User: My target is an Imm33 domain-containing immunity protein from Pseudomonadota, or possibly one domain of it. Where does my 75-residue minibinder sit on it?

Target: MWPFKKKKEPWEEKFAALGPMVLASDQVMGPNRLPVGFAYRVKPNNPYDTGWIFQSGKESQSVLDDNPPKICPLNSFLKMDPTLSEITDKPVGSAWERDSGDAPWKEVFGFKQRR

Starting binder: MSKKEEEELIEHFLEQLRNFGISEKEVEKAEREIRREVKKIGNPSNKRERINKIILKVLDKVIERYKKELAKYFQ

Predicted starting complex, target first:
Amino acid sequence: MWPFKKKKEPWEEKFAALGPMVLASDQVMGPNRLPVGFAYRVKPNNPYDTGWIFQSGKESQSVLDDNPPKICPLNSFLKMDPTLSEITDKPVGSAWERDSGDAPWKEVFGFKQRR
Amino acid sequence: MSKKEEEELIEHFLEQLRNFGISEKEVEKAEREIRREVKKIGNPSNKRERINKIILKVLDKVIERYKKELAKYFQ
């Protein structure tokens, strides 16, 4: 029996050490950031990818199309806003919104990805 | 180490960078540096180990630039 992923190269450990990652819109990053107000989870592409996509919920589709999201550590977001821990264990395919950083999360059904 | 094995190792690393979501600009920069450094070492008996050391050094640079960009966003 031959396992296909037996041999790991030494640099693979450095990727793992960066921890779990999300994709984040420009509006939820930086010194003038808005709270995460819309988040959805897609199928992860690799072991470091959580599949989470964090947005303010106030972006137009054209802004999202013109400004691809950036890879960010999940733990950096959790330090900034611990309320994100309320949704981070939710399954792939789910989507969540809230009216403000102080509002409770509400699941969104029937969401279709645009990206 | 064969040329085929060399190519597979380098391409495996580059694909992992893309899967991690590193920009194509950064991936291309990393590829150029790796191939340049690999050309310099010729064909030593420990070539796989030497290539992995080159990759580790390049990955450290990629990670450092990534962390510098992140610091702008999480101040």

Expert: The site runs from the target's Glu9 and Pro10, along a helical face bearing Trp11, Lys14, Phe15 and Leu18, to a strand around Ile71 and a patch including Met29, Phe77 and Met80. The binder meets it with helices 1 and 3. All structures and outcomes here are computed rather than measured, with each effect judged from a predicted interface. Each step is compared with the reference, the best design so far.

User: If the binder had leucine 17 to tryptophan and arginine 48 to asparagine, would it lose grip?

Expert: Yes, its predicted grip loosens. In helix 1, position 17 shifts from target Phe15 to Trp11, while in helix 3, position 48 gives up a salt bridge to target Glu9. Either edit could be responsible.

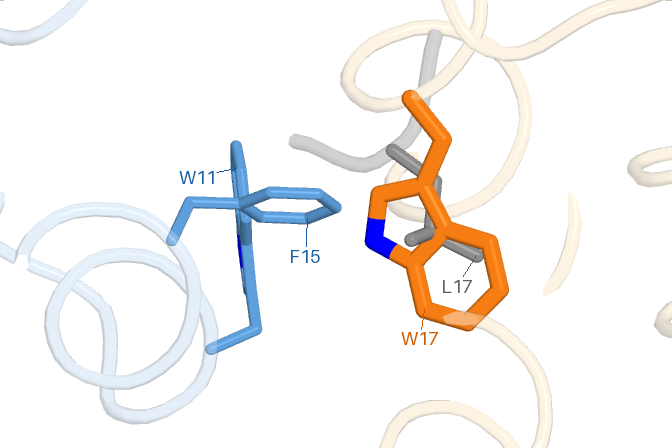
Leucine 17 to tryptophan, with the old side chain gray, the new one orange, and target Trp11 and Phe15 blue. The close-ups each come from a single predicted structure, whose polar contacts are dashed; the text follows the consensus of the predictions, so the two can differ.

User: What's the binding outcome of tyrosine 66 to asparagine?

Expert: A predicted reduction. Tyr66, in helix 3, hydrogen-bonds to the backbone of target Ile71. Asparagine makes no lasting contact, probably because it is too short.

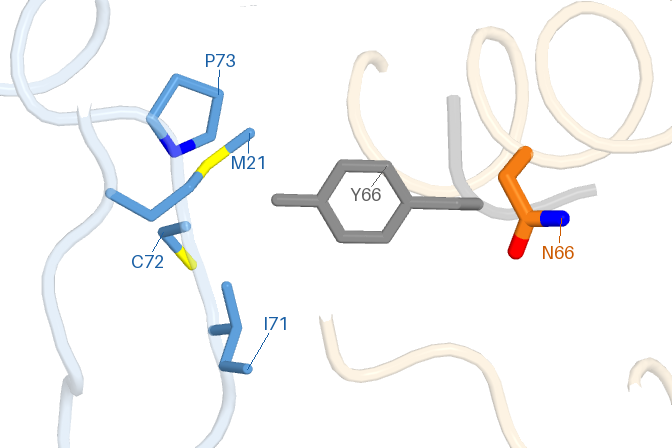
Tyrosine 66 to asparagine, with target Met21, Ile71, Cys72 and Pro73.

User: Is glutamine 16 to isoleucine deleterious to binding?

Expert: No, it is predicted to be neutral. Both side chains lie against target Trp11 and Phe15 from helix 1. Isoleucine also touches target Glu12, without evident benefit, and is not kept.

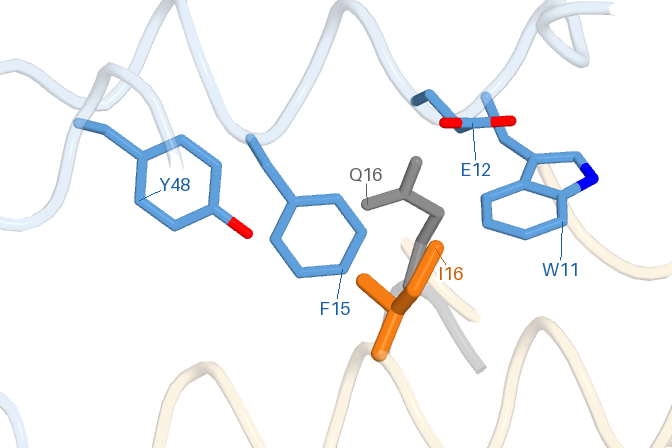
Glutamine 16 to isoleucine, with target Trp11, Glu12, Phe15 and Tyr48.

User: What does phenylalanine 74 to leucine do to affinity?

Expert: It lowers the predicted affinity. At the end of helix 3, Phe74 nestles among target Met29, Cys72, Ser76, Phe77 and Met80. Leucine reaches only Met80, suggesting that this largely nonpolar patch needs the broad ring.

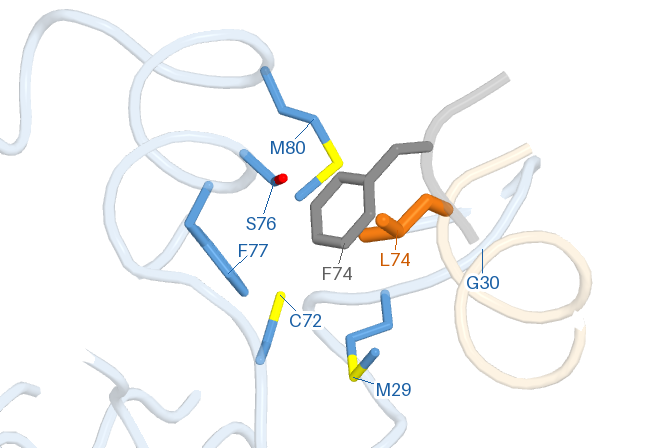
Phenylalanine 74 to leucine, with target Met29, Cys72, Phe77 and Met80.

User: Would phenylalanine 13 to methionine with isoleucine 55 to methionine loosen the grip?

Expert: No, the modelled grip stays about the same, and the reference stands. From helices 1 and 3, both positions still touch target Trp11, though 13 loses target Phe15. Flexible, nonpolar methionine seems an adequate substitute.

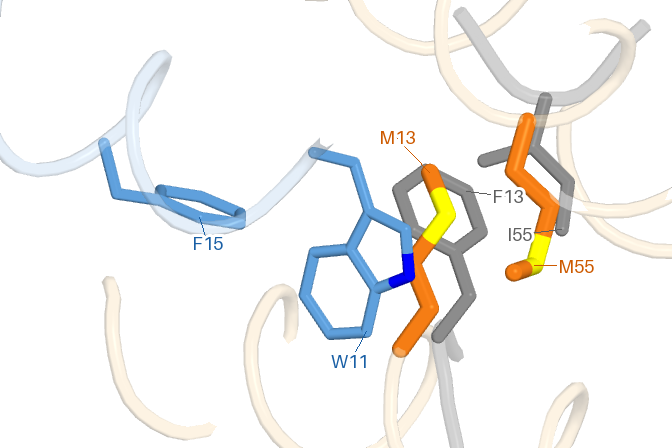
Phenylalanine 13 and isoleucine 55 to methionine, with target Trp11 and Phe15.

User: What comes of glutamine 16 to glutamate with tyrosine 66 to phenylalanine?

Expert: No meaningful shift in predicted binding, so neither is kept. Glu16 adds a hydrogen bond to target Tyr48. Phe66, lacking the hydroxyl, loses the bond to target Ile71 but rests against target Met21. The ring may suffice, or the edits may offset each other.

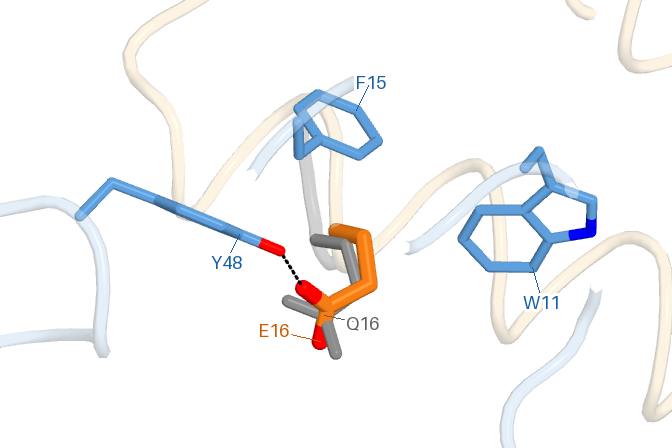
Glutamine 16 to glutamate, with target Trp11, Phe15 and Tyr48.

User: Does leucine 56 to isoleucine harm binding?

Expert: No, it is neutral in the prediction. This helix 3 position keeps target Trp11 and Lys14 and loses Pro10, a contact that appears dispensable. The starting design remains the reference.

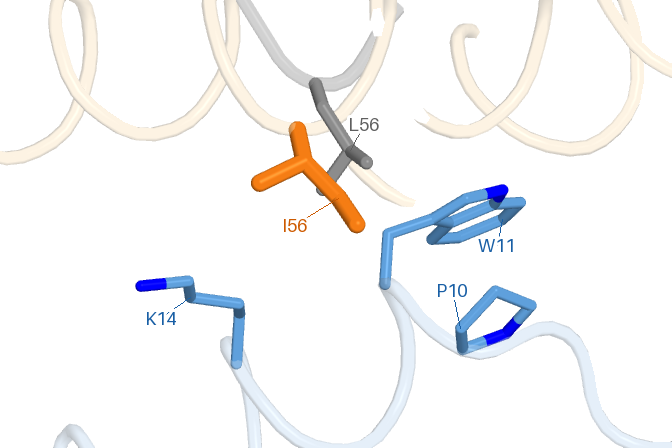
Leucine 56 to isoleucine, with target Pro10, Trp11 and Lys14.

User: How does glutamate 69 to glutamine affect affinity?

Expert: It raises the computed affinity, and this design becomes the reference. The edit removes a negative charge from helix 3, but neither side chain steadily touches the target, so the contacts don't explain the gain.

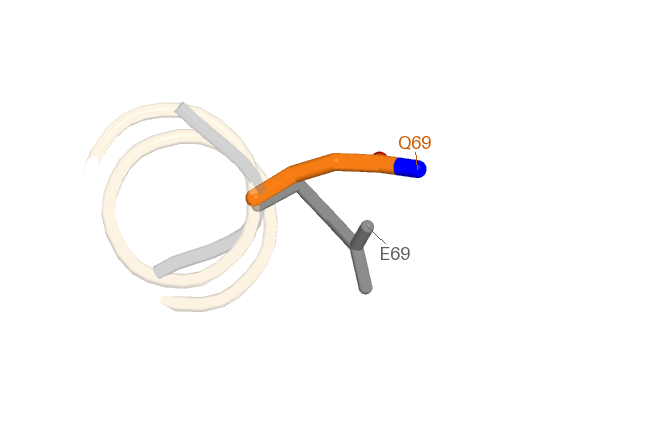
Glutamate 69 to glutamine, with no target residue near enough to draw.

User: With phenylalanine 20 to tryptophan, would the binder lose grip?

Expert: Yes, its grip is expected to loosen. In the reference, Phe20 of helix 1 sits against target Phe15, Leu18, Met21 and Tyr48. Tryptophan trades Tyr48 for Ile71, and its larger ring may fit this hydrophobic cluster less well.

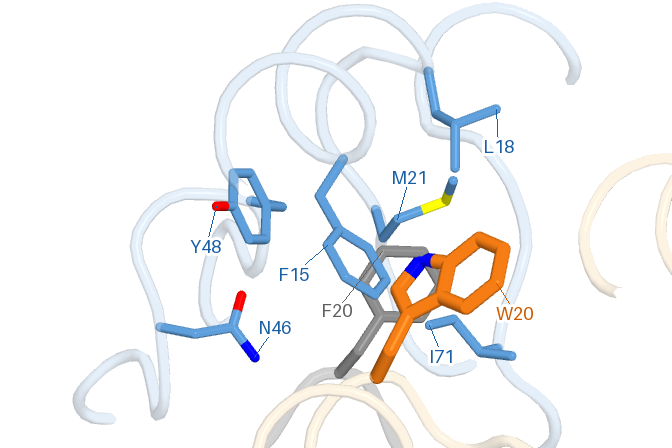
Phenylalanine 20 to tryptophan, with target Phe15, Leu18, Met21, Tyr48 and Ile71.

User: What's the outcome of asparagine 19 to glutamate with leucine 56 to phenylalanine?

Expert: A reduction in predicted binding. Position 19, in helix 1, keeps its backbone hydrogen bond to target Asn46 but no longer packs against it. Phe56 touches target Pro10 as well as Trp11 and Lys14. The lost packing, new charge or added bulk could each matter.

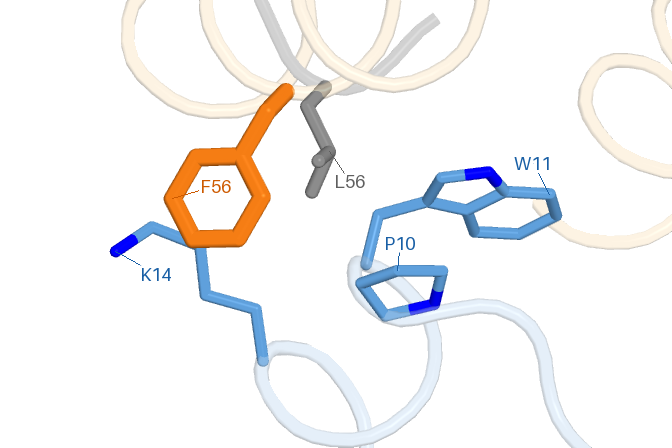
Leucine 56 to phenylalanine, with target Pro10, Trp11 and Lys14.

User: Is phenylalanine 13 to isoleucine deleterious?

Expert: Yes, it is predicted to be. Isoleucine still meets target Trp11 and Phe15, while binder Asn19 loses its packing against target Asn46. A side chain branched near the backbone may fit those rings less well.

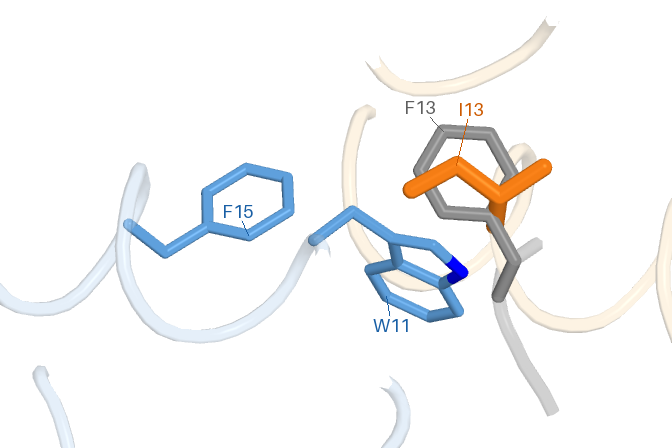
Phenylalanine 13 to isoleucine, with target Trp11 and Phe15.

User: What does asparagine 52 to arginine do to affinity?

Expert: It raises the predicted affinity, and Arg52 joins the reference. Asn52, in helix 3, hydrogen-bonds to target Glu9 and Trp11. Arginine instead forms a salt bridge with Glu9, still touching target Pro10, while binder Gln16 picks up a hydrogen bond to Trp11. The charge pairing plausibly drives the gain.

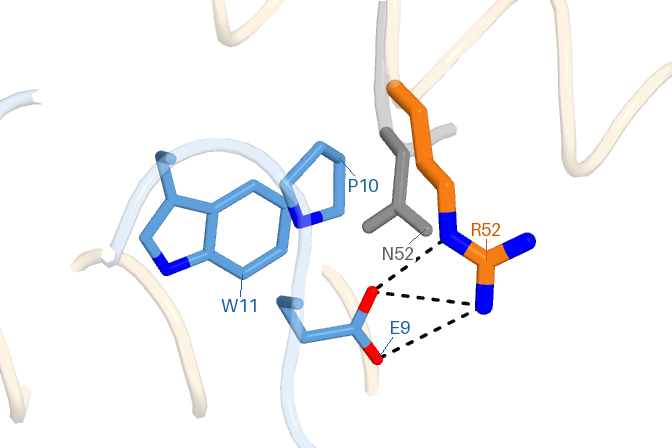
Asparagine 52 to arginine, with target Glu9, Pro10 and Trp11.

User: Would glutamine 16 to phenylalanine cost the binder grip?

Expert: Yes, the modelled grip loosens. The ring touches target Trp11, Glu12, Phe15 and Tyr48 but cannot make glutamine's hydrogen bonds to Trp11 and Glu12. Since isoleucine is neutral in an earlier reference lacking those bonds, either their loss or the ring's bulk may be the cause.

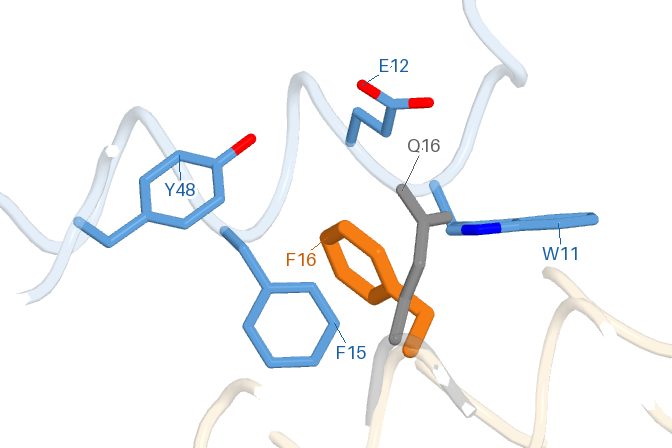
Glutamine 16 to phenylalanine, with target Trp11, Glu12, Phe15 and Tyr48.

User: What results from leucine 17 to valine with tyrosine 66 to glutamate?

Expert: A large reduction in predicted binding. Val17 still touches target Phe15, whereas Glu66 loses both target Met21 and the hydrogen bond to Ile71. That points toward position 66, though this step doesn't isolate it.

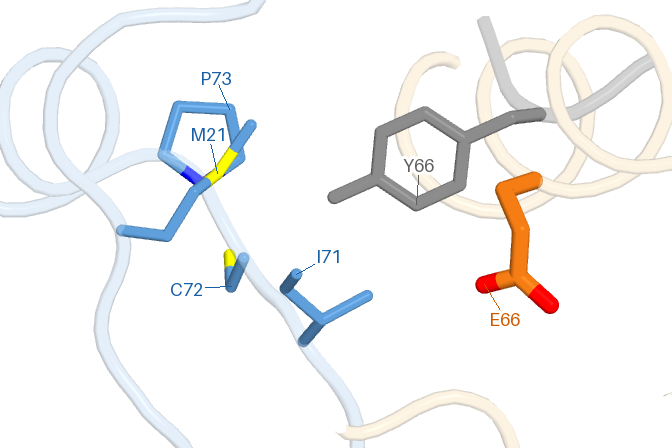
Tyrosine 66 to glutamate, with target Met21, Ile71, Cys72 and Pro73.

User: Is phenylalanine 13 to tyrosine harmful to binding?

Expert: Yes, according to the prediction. Either ring lies against target Trp11, but with tyrosine, binder Gln16 loses its hydrogen bond to target Glu12. The added hydroxyl may unsettle its neighbours.

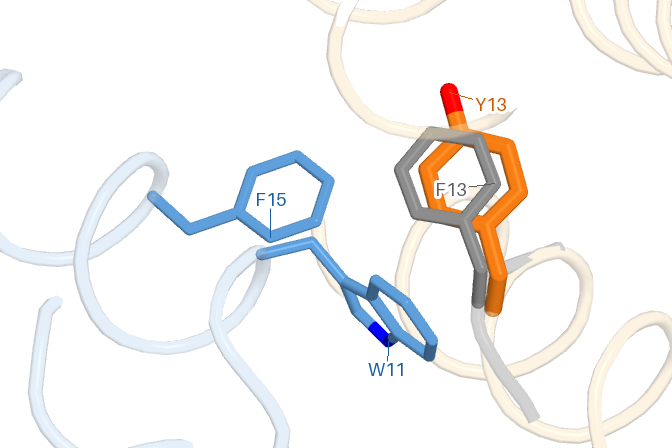
Phenylalanine 13 to tyrosine, with target Trp11 and Phe15.

User: What does tyrosine 66 to valine do to affinity?

Expert: It lowers the computed affinity sharply. Valine loses the packing against target Met21 and the bond to Ile71. Being nonpolar is apparently not enough without the ring's reach.

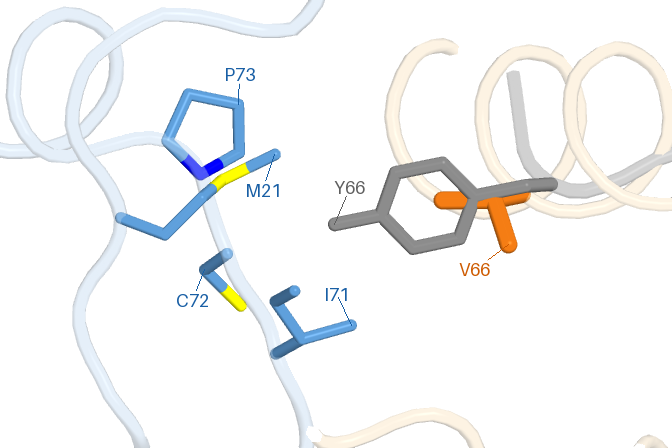
Tyrosine 66 to valine, with target Met21, Ile71, Cys72 and Pro73.

User: Would leucine 9 to glutamate with glutamine 16 to glutamate loosen the grip?

Expert: No, the predicted grip tightens, and both edits enter the reference. Binder position 9, in helix 1, stops touching target Trp11. Glu16 rests against Trp11, without glutamine's hydrogen bonds. Binder His12 now meets Trp11 and hydrogen-bonds to the target's Glu9, so the benefit may be indirect, and neither edit can take sole credit.

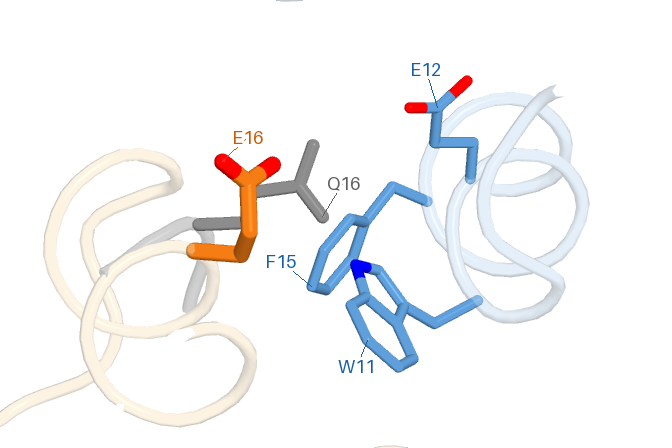
Glutamine 16 to glutamate, with target Trp11, Glu12 and Phe15.

User: What's the binding outcome of arginine 52 to lysine with leucine 56 to isoleucine?

Expert: A predicted reduction. Lys52 keeps the salt bridge to target Glu9 but loses Pro10, while Ile56 retains leucine's contacts. Since Ile56 alone is neutral in the starting design, losing arginine is the likelier cause.

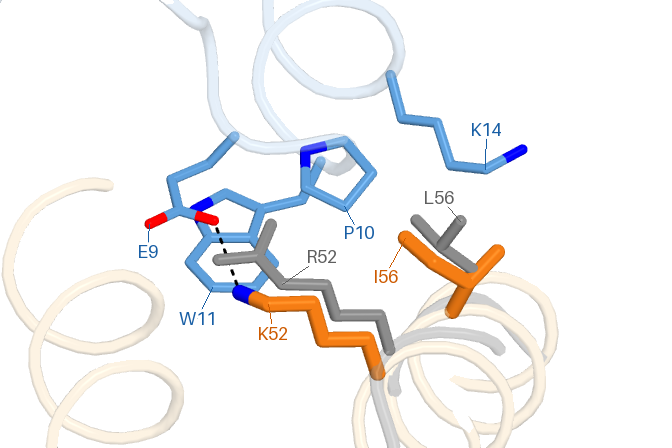
Arginine 52 to lysine and leucine 56 to isoleucine, with target Glu9, Pro10, Trp11 and Lys14.

User: Is aspartate 60 to tyrosine deleterious?

Expert: Yes, it is predicted to be strongly deleterious. Asp60, in helix 3, forms a salt bridge with target Lys14, which uncharged tyrosine cannot replace. That may explain the drop, but the variant's placement is too uncertain to describe its contacts.

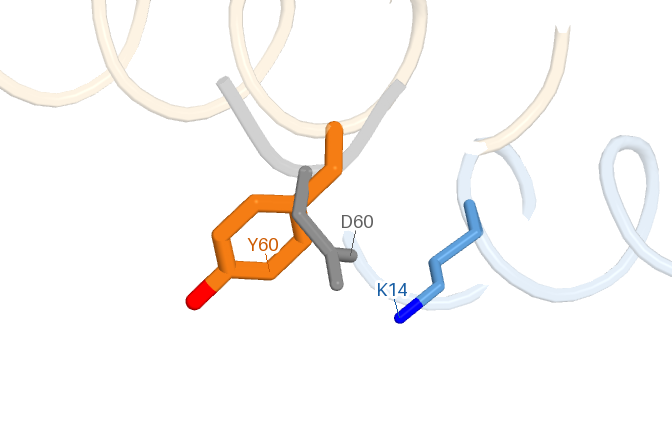
Aspartate 60 to tyrosine, with target Lys14.

User: Which design is best overall?

Expert: The one carrying leucine 9 to glutamate, glutamine 16 to glutamate, asparagine 52 to arginine and glutamate 69 to glutamine. Its predicted binding is far better than the starting design's, and its interface is modelled with confidence.

Final binder: MSKKEEEEEIEHFLEELRNFGISEKEVEKAEREIRREVKKIGNPSNKRERIRKIILKVLDKVIERYKKQLAKYFQ

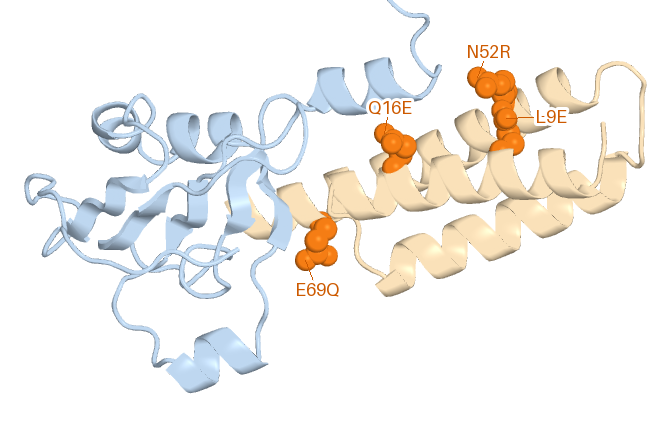
The whole final complex, with the target pale blue, the binder pale orange and the changed side chains as orange spheres.

User: What does this target want from a binder?

Expert: The predictions favor a nonpolar face over target Trp11, Phe15 and Leu18, supplied by binder Phe13, Leu17, Phe20, Ile55, Leu56, Leu59 and Ile63. Beside it they favor complementary charges: Arg52 for target Glu9 and Asp60 for target Lys14. Farther along, they favor aromatic rings at 66, reaching target Met21 or Ile71, and at 74, covering the patch around target Phe77 and Met80. Binder Gln69 and the glutamate pair at 9 and 16 also help, for less clear reasons.

They argue against short side chains at 66, leucine at 74, tyrosine at 60, isoleucine or tyrosine at 13, phenylalanine at 16 and tryptophan at 20. A side chain that touches more of the target does not necessarily improve predicted binding.